# Minibinder mutations against a putative lipoic acid-binding regulatory protein

The target is a putative lipoic acid-binding regulatory protein from Nannocystis.

Target sequence: MSGSTHRPDETRRAPAREAILAAHNFPGEYTIKAFGPADDEFRVAAVDLAHGVVGPARLVVSERRTRSGDRLCLTLTLHAEQVEEVEEVYARLYSLPAVLLIF

Starting binder: NLNEKPDVSEEDLFEMMHDILVDLGGVSEKDFNAAEPSIRKTVKKLLKKTKKELSEEFAGITKGALPYKKALNQ

Here is the predicted structure of the unmutated complex.
Amino acid sequence: MSGSTHRPDETRRAPAREAILAAHNFPGEYTIKAFGPADDEFRVAAVDLAHGVVGPARLVVSERRTRSGDRLCLTLTLHAEQVEEVEEVYARLYSLPAVLLIF
Amino acid sequence: NLNEKPDVSEEDLFEMMHDILVDLGGVSEKDFNAAEPSIRKTVKKLLKKTKKELSEEFAGITKGALPYKKALNQ
């Protein structure tokens, strides 16, 4: 019976679309924060994934290391045309094995 | 494994709370600093959670940032 159903996991961790639209107008800005290791591999991968969705002209990136220096918080400000772009960036960021938390 | 505790420090989570409340939630730096003991108490509780529980808790905090701002600004 259950041999063909093996995909119960959530691959997208975006907030509910209804909640996003209640708080944001599109086109418009949306900010995503990604927490991970303080290394170039994580930073570059996360930024490249976001650029793949909105393009470099519509992405502002800032970063902050924790006081210990062990962790990195990336702040990705999207100039999104549609809510689907926000949802796609969340999904791609969650595909990164090194990401610790996204909000 | 999601049933394990995350590899994050108390300071990491405290800085995430700052990002959530101040950058996303509209809480002033002054109000954040005034609430620091309460926020650190919350952070200590969060450190006891698994990676799965913590991810769900932060998603809820981010989603609820507007209600938290309203509670602070009564």

All structures and binding outcomes here are computed predictions, not measurements.

## Leu24→Ile

Problem: In the model, does Leu24→Ile tighten or loosen the complex?

Solution: Neither; predicted binding is about the same. The starting binder has no reliable pose. Ile24, in helix 1, rests against target Thr31 and Lys33, but this similarly sized hydrophobic side chain brings no advantage. The start remains the current lead.

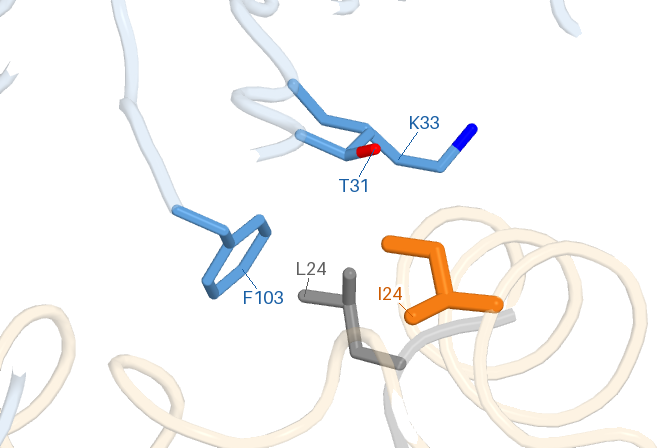
Leu24→Ile, with the old side chain gray, the new one orange, and target Thr31, Lys33 and Phe103 blue. In every panel, a dashed line is a polar contact in that particular model; a bond that most other predictions lack is treated as absent in the text.

## Asp7→Glu

Problem: True or false: Asp7→Glu costs the binder some predicted binding.

Solution: False; predicted binding is about level, and the current lead stays. This loop residue grows longer and keeps its charge, but neither version settles into a clear pose.

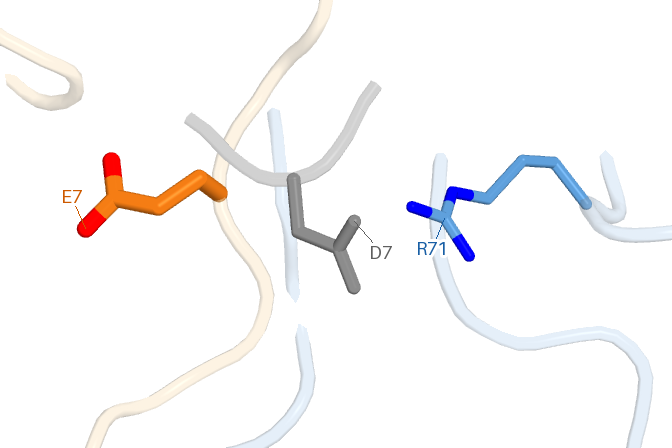
Asp7→Glu with target Arg71.

## Leu24→Met

Problem: With Leu24→Met, how would the binder fare relative to the current lead?

Solution: Likely on par, so leucine stays. A more flexible hydrophobic side chain in helix 1 leaves the binder's placement uncertain.

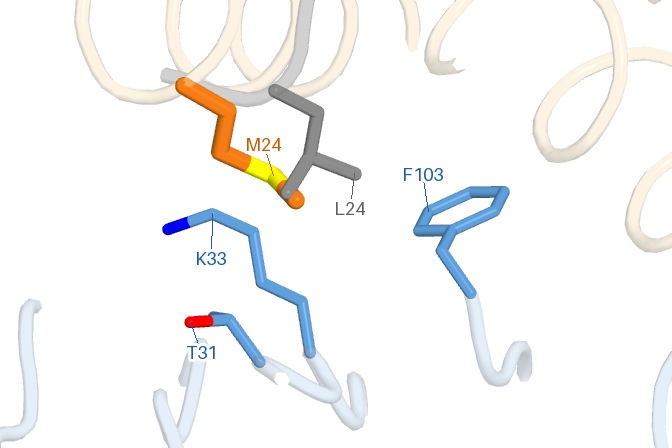
Leu24→Met with target Thr31, Lys33 and Phe103.

## Val8→Ala + Asp12→His

Problem: Does Val8→Ala + Asp12→His tighten or loosen the modelled complex?

Solution: It loosens the modelled complex and is dropped. The pair trims a hydrophobic loop residue and removes a negative charge from helix 1. With no dependable pose before or after, contacts cannot explain the loss.

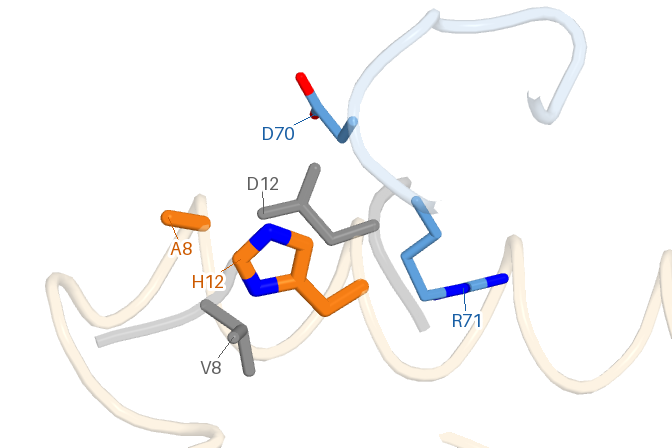
Val8→Ala + Asp12→His with target Asp70 and Arg71, the old binder overlaid on the new pose.

## Ile20→Ala

Problem: True or false: Ile20→Ala weakens predicted binding.

Solution: False; predicted binding improves greatly, and this design becomes the current lead. The binder now takes a defined pose, with Ala20 of helix 1 against target Phe103. Branched isoleucine probably crowds that ring, whereas a methyl group lets the helix sit close.

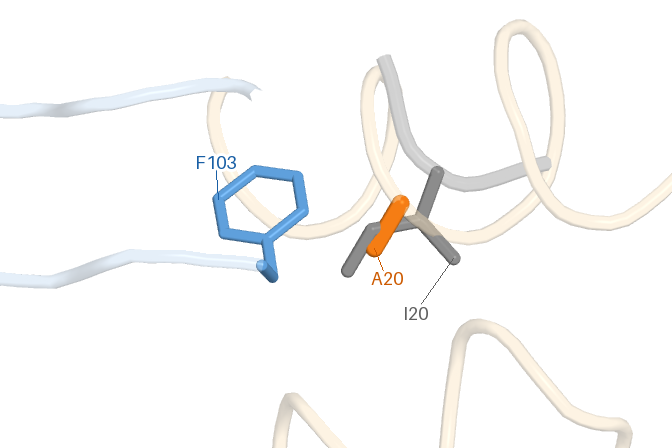
Ile20→Ala with target Phe103.

## Pro67→Tyr

Problem: How would a binder carrying Pro67→Tyr compare with the current lead?

Solution: Likely better, and the mutation is carried forward. Pro67, in helix 3, has no lasting target contact, while Tyr67 grazes target Ala19. Binder Asp23 loses its packing against target Lys33. So light a new contact suggests that the benefit may come from removing a helix-disrupting proline.

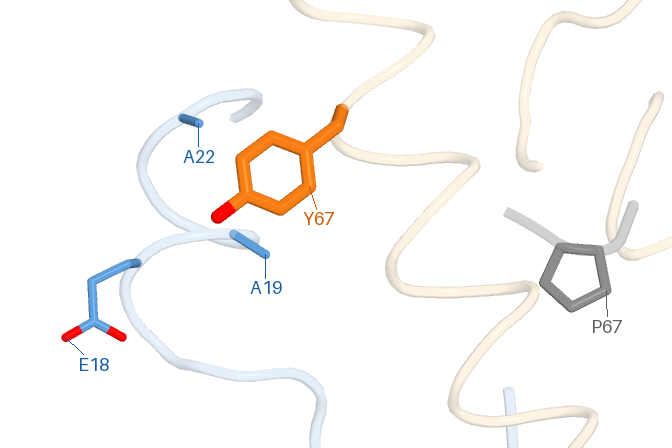
Pro67→Tyr with target Glu18, Ala19 and Ala22, the old binder overlaid on the new pose.

## Pro6→Ile

Problem: In the model, does Pro6→Ile tighten or loosen the complex?

Solution: It loosens the modelled complex, so proline stays. Ile6 presses on target Leu100, which Pro6 only brushes. However, binder Val8 leaves target Phe35, and binder Met16 leaves target Cys73 and Phe103. Proline's rigidity may keep this loop in a useful shape.

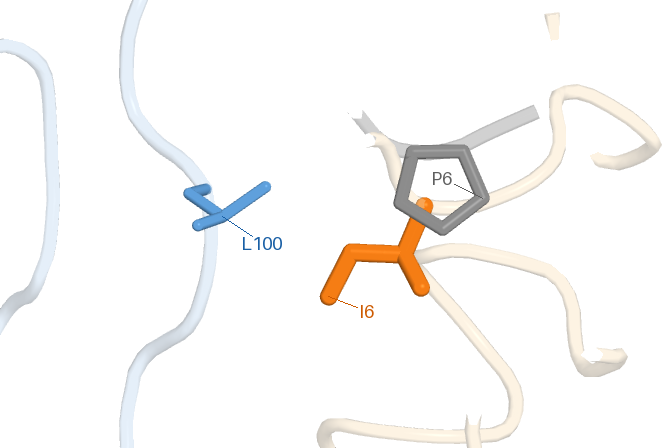
Pro6→Ile with target Leu100.

## Asp12→Pro

Problem: True or false: Asp12→Pro sacrifices some predicted binding.

Solution: True; the predicted loss is large, and aspartate stays. In helix 1, Asp12 hydrogen-bonds to target Thr66 and Ser68 and lies against Arg71, despite the like charge of target Asp70 nearby. With proline, no reliable pose remains, plausibly because it cannot make those bonds and may distort the helix.

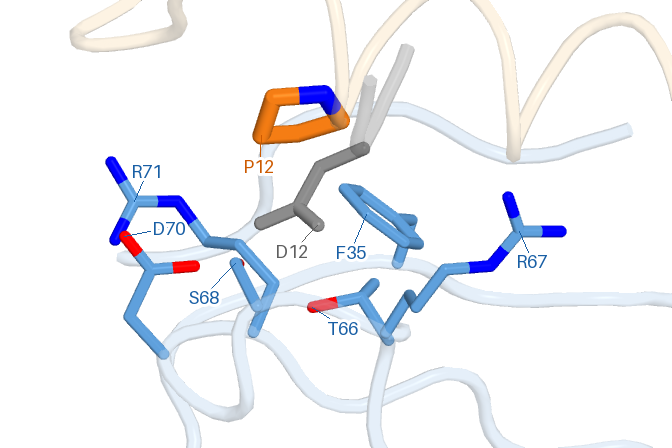
Asp12→Pro with target Thr66, Ser68, Asp70 and Arg71.

## Ser55→Ile

Problem: Were the binder to carry Ser55→Ile, how would it fare?

Solution: Likely worse than the current lead, which stands. Ser55, in helix 3, skims target Leu100 and Leu101. Ile55 packs against Leu101, but amid gains elsewhere, binder Val8 loses target Phe35 and binder Met16 loses target Cys73. The extra bulk may shift how the binder sits.

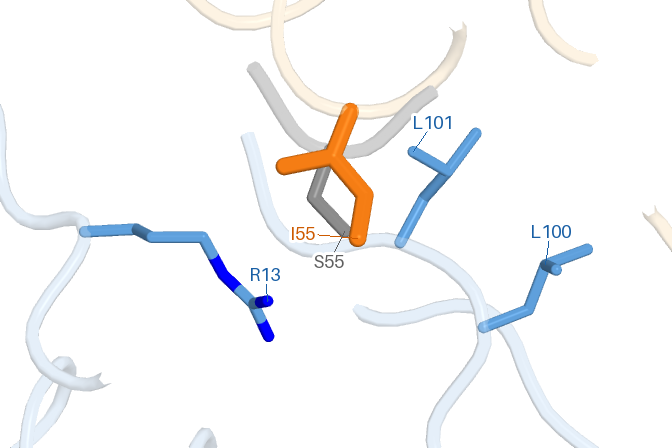
Ser55→Ile with target Arg13, Leu100 and Leu101.

## Lys70→Leu

Problem: Does Lys70→Leu make the modelled complex tighter or looser?

Solution: Looser in the model, so lysine stays. This helix 3 position goes from brushing target Ala22 to packing against it, and binder Asp23 regains target Lys33. These added contacts do not explain the decline.

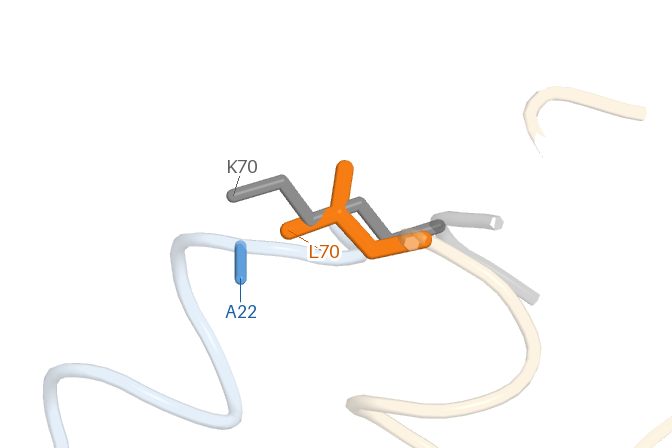
Lys70→Leu with target Ala22.

## Asp19→Phe

Problem: True or false: Asp19→Phe reduces predicted binding.

Solution: True; predicted binding falls sharply, and the mutation is dropped. Binder Asp19, in helix 1, forms salt bridges with target Lys33 and Arg64. Phenylalanine lies against target Arg64, Cys73 and Phe103 but cannot pair charges. Bridges from binder Asp7 to target Arg71 and binder Glu15 to target Arg64 also vanish, suggesting that packing cannot replace this charged network.

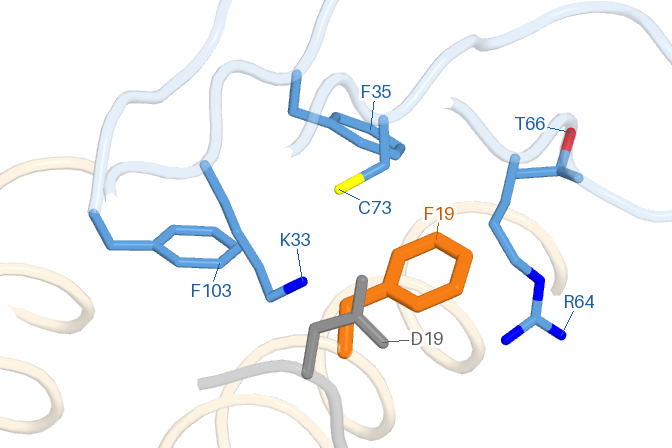
Asp19→Phe with target Lys33, Arg64, Cys73 and Phe103.

## Leu54→Tyr + Ser55→Asp

Problem: How would Leu54→Tyr + Ser55→Asp fare against the current lead?

Solution: Likely far worse, so neither is kept. In helix 3, Tyr54 meets target Leu100 and Leu101 as leucine does, while Asp55 grazes only Leu100. Binder Val8 loses target Phe35, and binder Met16 trades target Cys73 and Phe103 for Arg71 and Leu100. A hydroxyl and a charge may suit this hydrophobic patch poorly, though their effects cannot be separated.

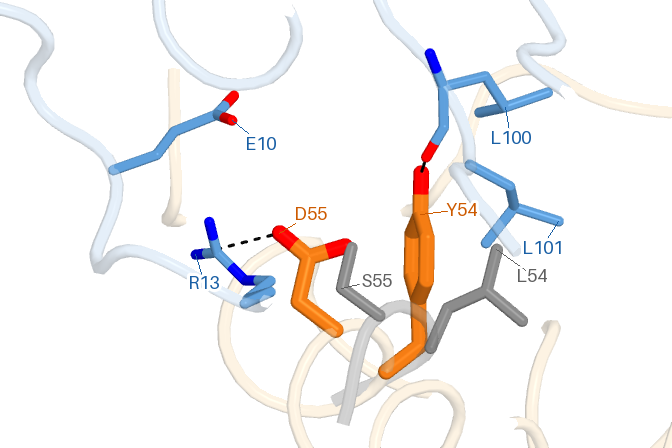
Leu54→Tyr + Ser55→Asp with target Arg13, Leu100 and Leu101.

## Val8→Asp + Leu24→Glu

Problem: In the model, does Val8→Asp + Leu24→Glu tighten or loosen the complex?

Solution: It greatly loosens the modelled complex and is dropped. In the current lead, Val8 covers target Phe35 and Leu100, while Leu24 covers target Thr31, Lys33 and Phe103. With both acidic, the pose becomes uncertain, probably because burying charge is costly at one or both sites.

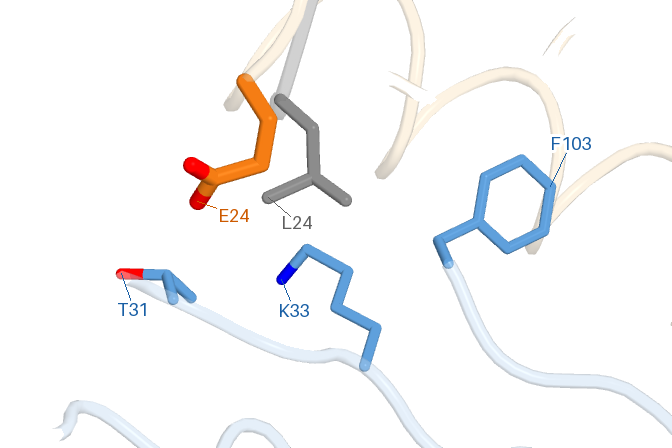
Leu24→Glu with target Thr31, Lys33 and Phe103.

## Glu56→Tyr + Lys69→His

Problem: True or false: Glu56→Tyr + Lys69→His costs predicted binding.

Solution: True; predicted binding weakens, and the current lead stands. Neither original helix 3 residue holds a target contact, nor does His69. Tyr56 reaches target Arg13, but binder Asp7, Val8 and Met16 lose their respective links to target Arg71, Phe35 and Cys73. Those losses may outweigh the new packing.

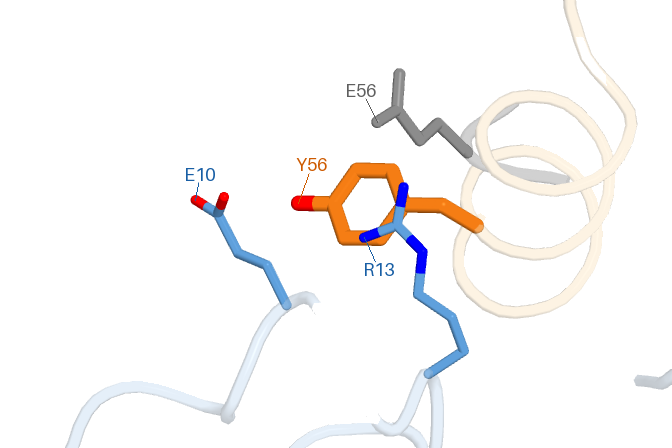
Glu56→Tyr with target Glu10 and Arg13.

## Ser55→Leu + Phe58→Trp

Problem: With Ser55→Leu + Phe58→Trp, how would the binder fare?

Solution: Likely worse than the current lead, so neither is kept. In helix 3, Leu55 still only skims target Leu100 and Leu101, and Trp58 sits on target Leu101 and Phe103 as phenylalanine does. The larger side chains find no new partners, and the contacts offer no clear cause.

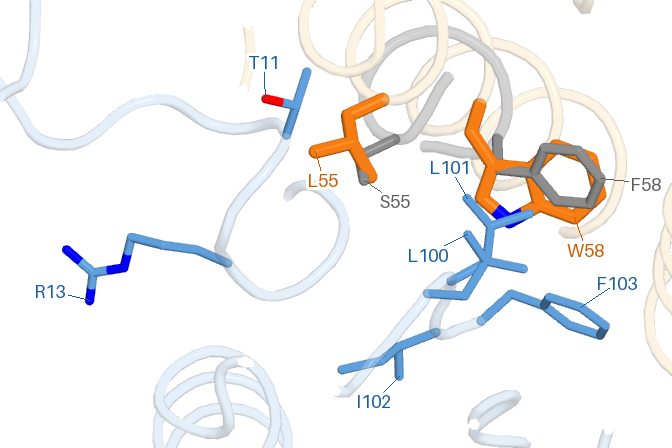
Ser55→Leu + Phe58→Trp with target Leu100, Leu101 and Phe103.

## Ala59→Thr + Lys63→Glu

Problem: Does Ala59→Thr + Lys63→Glu tighten or loosen the modelled complex?

Solution: It greatly tightens the modelled complex and becomes the current lead. Neither original helix 3 residue steadily engages the target. Thr59 now hydrogen-bonds to the backbone of target Arg13. Glu63 forms a salt bridge with that arginine, hydrogen-bonds to the backbone of target Ala16, and rests on target Pro15 and Ala19. Binder Ser55 also gains packing against target Arg12 and a hydrogen bond to target Tyr94. The pair appears to anchor the target's arginine-rich loop, though neither mutation can be credited alone.

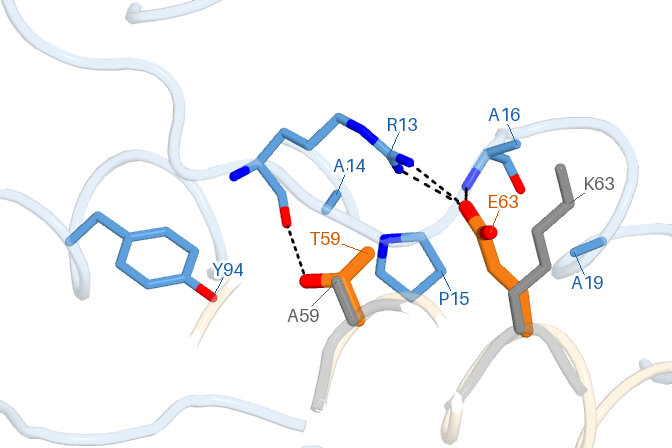
Ala59→Thr + Lys63→Glu with target Arg13, Pro15, Ala16, Ala19 and Tyr94.

## What the predictions favor

The best design carries Ile20→Ala + Ala59→Thr + Lys63→Glu + Pro67→Tyr and is predicted to bind far better than the start.

Final binder: NLNEKPDVSEEDLFEMMHDALVDLGGVSEKDFNAAEPSIRKTVKKLLKKTKKELSEEFTGITEGALYYKKALNQ

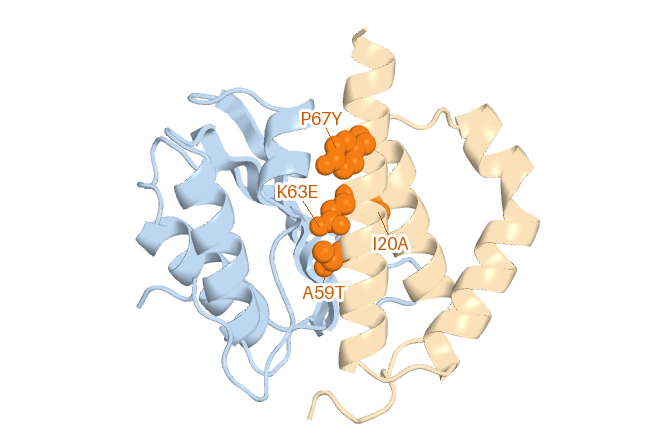
The final complex, with the target pale blue, the binder pale orange and the mutated side chains as orange spheres.

The predictions favor a hydrophobic center, with binder Val8, Met16, Leu24, Leu54 and Phe58 covering the target strands around Phe35, Leu100, Leu101 and Phe103. A small residue at binder position 20 appears to leave room for target Phe103.

Around that center they favor acids: binder Asp7, Glu15, Asp19 and Asp23 pair with the target's Arg71, Arg64 and Lys33, while binder Asp12 hydrogen-bonds to target Thr66 and Ser68. In helix 3, they favor polar Ser55, Thr59 and Glu63 beside the target's arginine-rich loop, with binder Leu66 and Tyr67 against the adjoining target helix.

They disfavor proline at binder positions 12 and 67, added bulk at 20 or 55, an aromatic replacement for Asp19, and acids at 8 and 24 together. Extra local packing is a poor trade in these models when it displaces binder Val8 and Met16 from their target partners.